Interviewer: A lone aromatic residue, a phenylalanine, sits in a helix at this site on integration host factor subunit beta, from a Pseudomonadota bacterium. We have that target and a 64-residue minibinder.

Target: MTKIELVNIIAQTPGVTKVDAQKVIQAFMSSITKALSTGEKVTLMGFGSLQPVKTKTRMYRDIQSGESKKARGKTIVKFRTGSNLSEKIN

Starting binder: SLMSPALREFMLSMIRASQEAIRIARRMPGGGRGPEAREIIREAREAIRMLREMIRKDDERAAQ

How do they meet?

Designer: The binder lays two helices across the site, with its M14 and A17 against that phenylalanine, target F28. Every structure and binding effect here is computed, not measured.

Interviewer: What does E20Q/M54I do?

Designer: It brings a predicted gain. In the first helix, Q20 trades glutamate's contact with target V42 for a hydrogen bond to the T43 backbone. In the second, I54 keeps target V16 and adds T13, giving up I10, D20 and V24. Either edit could be responsible, and both enter the parent sequence.

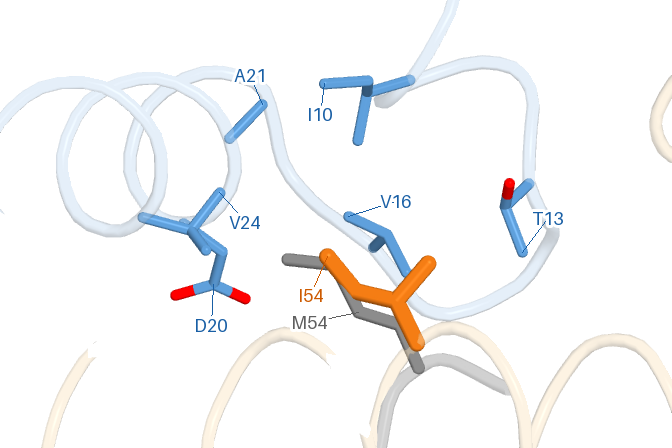
M54I beside target I10, T13, V16, D20 and V24, with the old side chain gray, the new one orange and target residues blue. The close-ups each come from a single predicted structure, whose polar contacts are dashed; the text goes by what most predictions agree on, which may be fewer bonds.

Interviewer: And D58W/R61E, late in the second helix?

Designer: The prediction is essentially unchanged. W58 rests against target T13 and hydrogen-bonds to it, where aspartate only grazed it, while E61 meets target P14 as arginine did. The added contact brings no net benefit, so neither edit is kept.

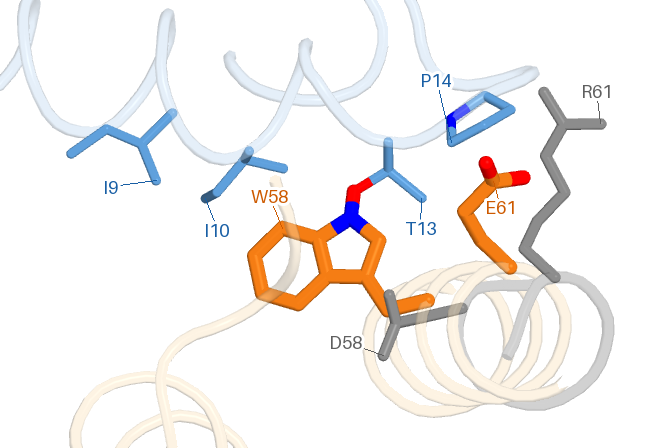
D58W/R61E near target T13 and P14.

Interviewer: How does M11Q/M50L fare, with an edit in each helix?

Designer: It is far less likely to bind, by the model. M11 lay against target I10, and M50 against K23 and V24. The candidate cannot be placed reliably, so I can only suspect that glutamine's polarity or leucine's shorter reach suits those surfaces poorly.

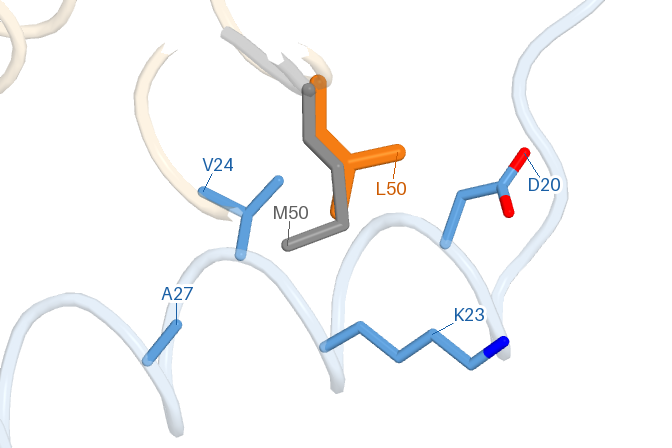
M50L with target D20, K23, V24 and A27.

Interviewer: What about F10M/M28Y?

Designer: That is a predicted loss. M10, in the first helix, sits more fully against target L6 than phenylalanine did, and Y28, in the connecting loop, retains methionine's contact with target T38. These contacts don't explain the drop.

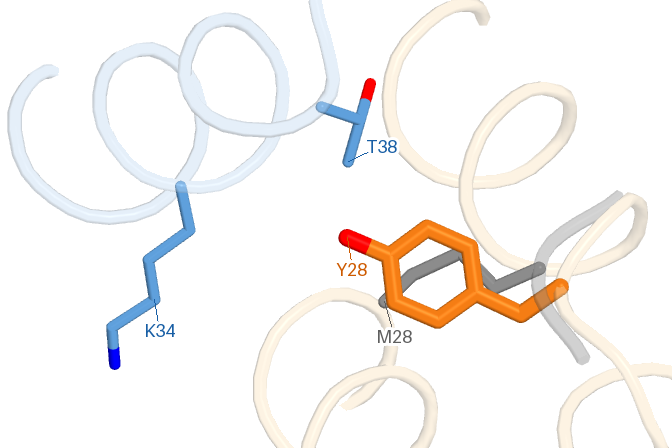
M28Y beside target K34 and T38.

Interviewer: Within the first helix, L7Y/A17I?

Designer: The candidate is less likely to bind, by the model. Y7 settles on target I9 and I10, where leucine skimmed L6 and I9. I17 extends alanine's contact with target F28 to S31, I32, V42 and L44. However, binder Q20 swaps target T43 for E40, and binder M28 leaves T38, so the extra bulk may disturb the fit.

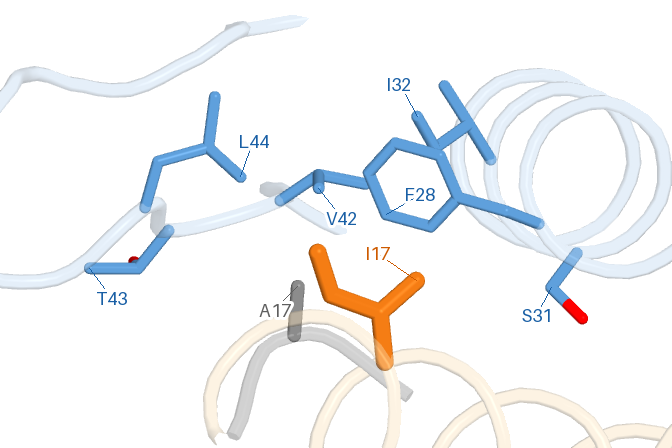
A17I among target F28, S31, I32, V42 and L44.

Interviewer: How about I24L/L51A?

Designer: A large predicted loss follows, with no dependable binding arrangement. I24, in the first helix, fitted against target A35, T38 and E40, and L51, in the second, covered target V24. Altered branching or lost hydrophobic cover could each be the cause.

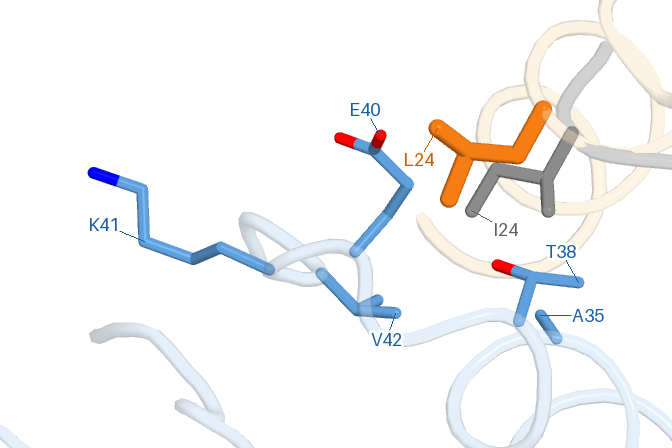
I24L near target A35, T38 and E40.

Interviewer: What happens with E43S alone?

Designer: It gives a predicted loss. From the second helix, glutamate hydrogen-bonded to target S30 and formed a salt bridge with K34. Serine keeps only the contact with target S31, probably because it is too short for those polar partners and has no charge.

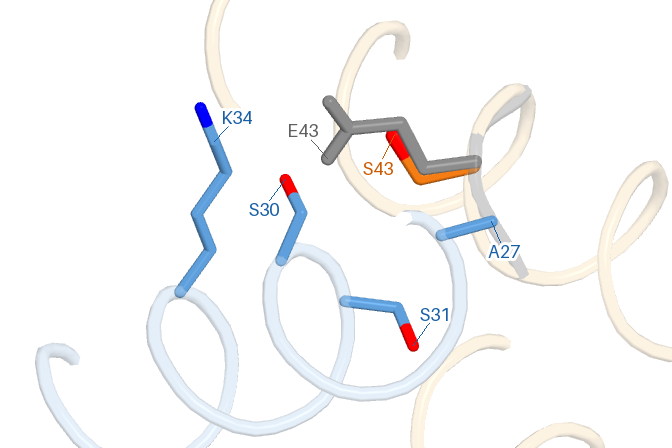
E43S facing target S30, S31 and K34.

Interviewer: Staying in that helix, I40L/L51F?

Designer: By the model, this is much less likely to bind. I40 rested along target K34 and L51 against V24, and the new pair yields no trustworthy placement. Side-chain shape may matter here, since both replacements are still hydrophobic, but I can't separate their effects.

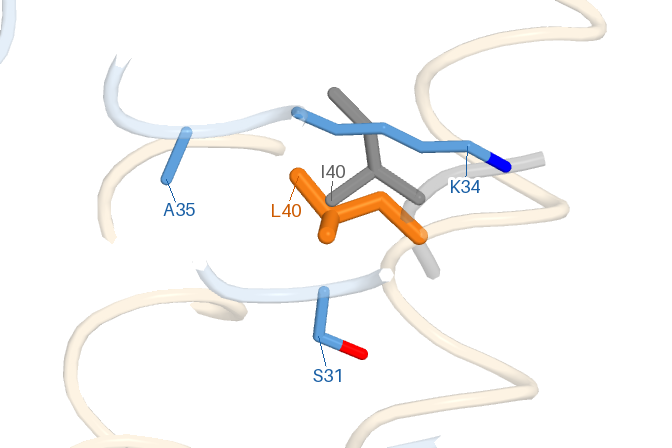
I40L alongside target S31, K34 and A35.

Interviewer: And the first-helix neighbours, S13N/M14I?

Designer: They produce a large predicted gain. Serine only brushed target L44 and M45, whereas N13 lies against both and hydrogen-bonds to the M45 backbone. I14 keeps methionine's contact with target F28 and adds V24. The binder also shifts, bringing its F10 onto target I10 and F28 and moving its Q20 from target T43 to E40. An amide anchor beside a branched hydrophobe plausibly seats the helix better. The edits share the credit and join the parent sequence.

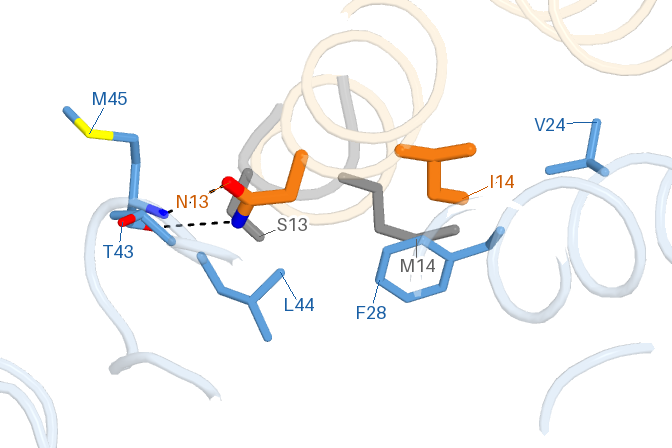
S13N/M14I with target V24, F28, L44 and M45.

Interviewer: What does L7V do on that parent sequence?

Designer: The result is a predicted loss. Early in the first helix, leucine lightly touched target I10 and T13, while valine grazes only T13. Such faint contacts explain little, though valine's weaker preference for helices may contribute.

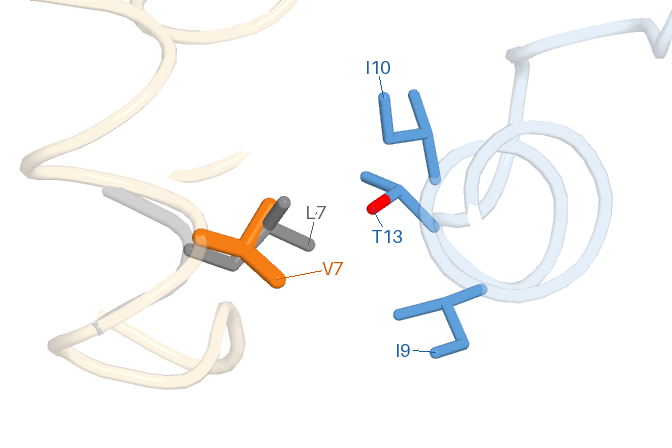
L7V near target I9, I10 and T13.

Interviewer: How does E43L/E46L turn out?

Designer: It is a large predicted loss. In the second helix, L43 cannot make glutamate's hydrogen bond to target S30 and hardly reaches A27. L46 still touches target K23, but the salt bridge is gone. This stretch of the target seems to prefer polar partners.

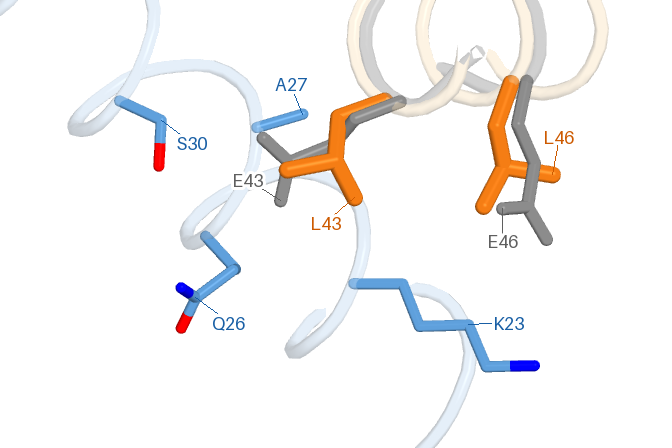
E43L/E46L opposite target K23, A27 and S30.

Interviewer: And E43Y/E46Y at the same positions?

Designer: That pair is less likely to bind, by the model. Y43 loses the bond to target S30 and just skims A27. Y46 replaces the salt bridge to target K23 with simple contact and a hydrogen bond to D20, while binder M50 leaves K23. The new bond apparently cannot cover what is lost.

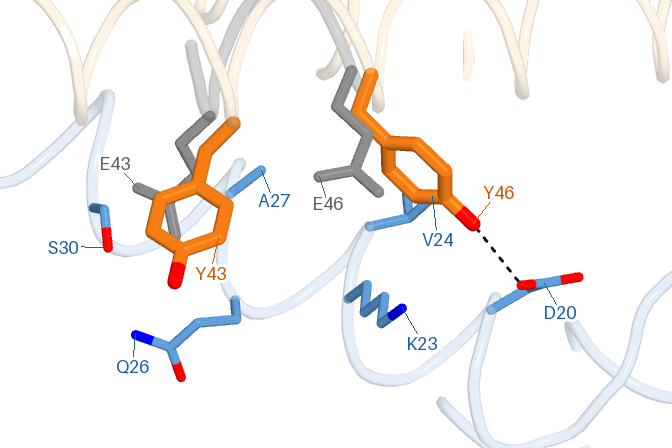
E43Y/E46Y near target D20, K23, A27 and S30.

Interviewer: What about A17M/E43W?

Designer: The predicted loss is large, and the model finds no convincing complex. A17 sat against target F28, and E43 met A27 and S30. Either larger side chain could crowd the interface, but that is inference.

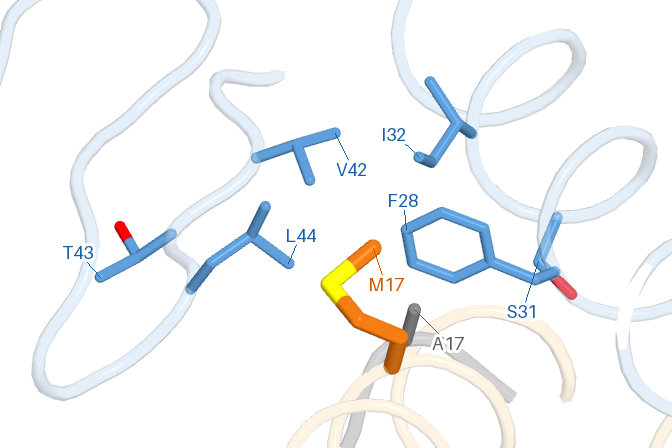
A17M among target F28, S31, I32, V42 and L44.

Interviewer: Where does F10M/E43R come out?

Designer: About level with the parent sequence in predicted binding, so it is not adopted. M10 keeps target I10 but loses L6 and F28. R43 preserves both the contact with target A27 and the hydrogen bond to S30. That suggests reach and hydrogen bonding matter more there than the sign of the charge, although the two edits could offset each other.

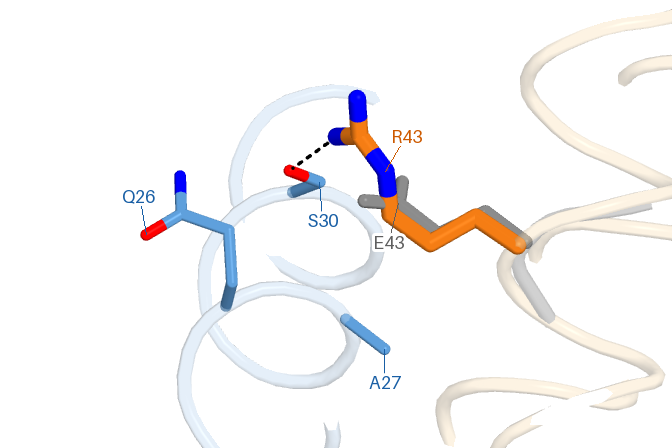
E43R beside target Q26, A27 and S30.

Interviewer: And F10L by itself?

Designer: It is more likely to bind, by the model, and enters the parent sequence. Phenylalanine pressed against target L6, I10 and F28, and leucine touches them only lightly. Contacts alone don't account for the gain. Perhaps the smaller, helix-friendly side chain lets its neighbours settle.

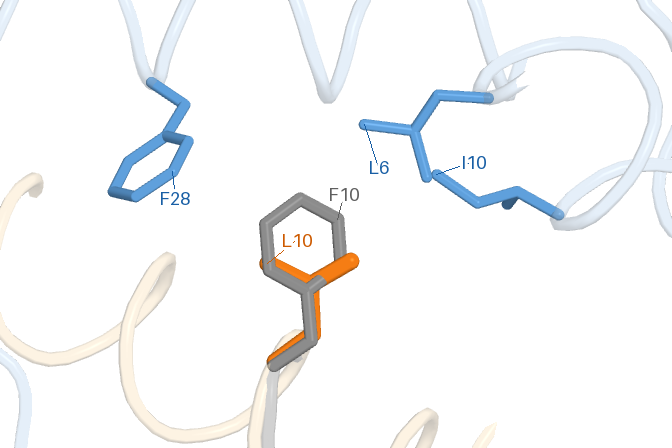
F10L with target L6, I10 and F28.

Interviewer: What comes of M11R/A47L?

Designer: A large predicted loss, leaving the binder's position uncertain. M11 only grazed target I10 and T13, and A47, in the second helix, grazed A27. Light contact need not mean spare room, and either the added charge or the added bulk may be hard to accommodate.

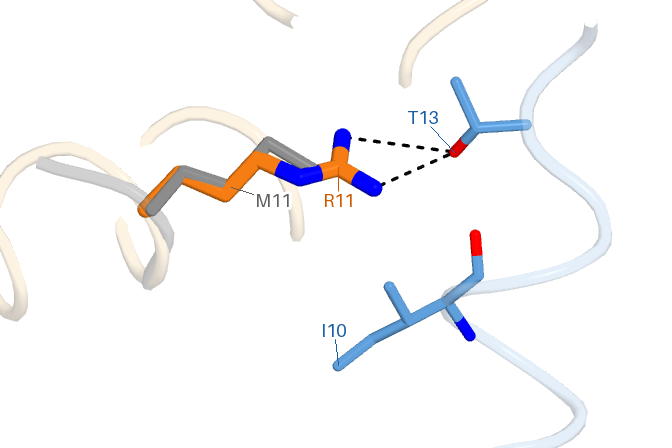
M11R near target I10 and T13.

Interviewer: How about L51M/R61K, both in the second helix?

Designer: The model makes it far less likely to bind. M51 still meets target V24, but K61 has no stable contact where arginine lay against target P14. Binder E43 also loses target A27 and S30, and binder M28 loses K34. These conservative edits seem to loosen the wider interface, so the parent sequence stands.

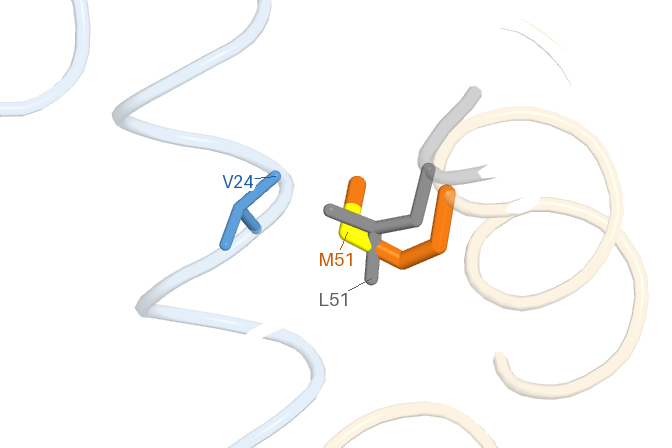
L51M beside target V24.

Interviewer: Which design is best overall?

Designer: The one carrying F10L/S13N/M14I/E20Q/M54I, a large predicted gain over the start, with a confidently modelled interface.

Its sequence: SLMSPALRELMLNIIRASQQAIRIARRMPGGGRGPEAREIIREAREAIRMLREIIRKDDERAAQ

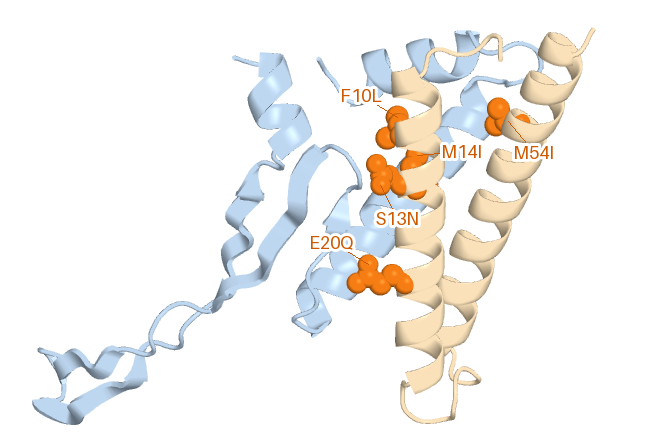
The whole final complex, with the target pale blue, the binder pale orange and side chains that differ from the start as orange spheres.

Interviewer: So what does this target want from a binder?

Designer: The predictions favor a compact hydrophobic centre, with binder I14 and a small A17 on target F28, and I14, M50 and L51 around target V24. Leucine is preferred to phenylalanine at binder position 10, and to valine at 7. Further out, binder I24 and I40 lie along target K34, while I54 and R61 meet the target loop at V16 and P14.

Around that centre, they favor polar side chains with enough reach. Binder N13 and Q20 bond to the backbone of target M45 and K41, and binder E43 to target S30. Binder R27, E36 and E46 form salt bridges with target E40, K34 and K23, respectively.

They argue against shortening binder position 43 or giving up the polar pairings at 43 and 46. Extra bulk at 17 or 47, polar replacements at 11 and changes to L51 also look risky, though those edits appear only in pairs. Throughout, predicted binding seems to depend more on fit than on added contact.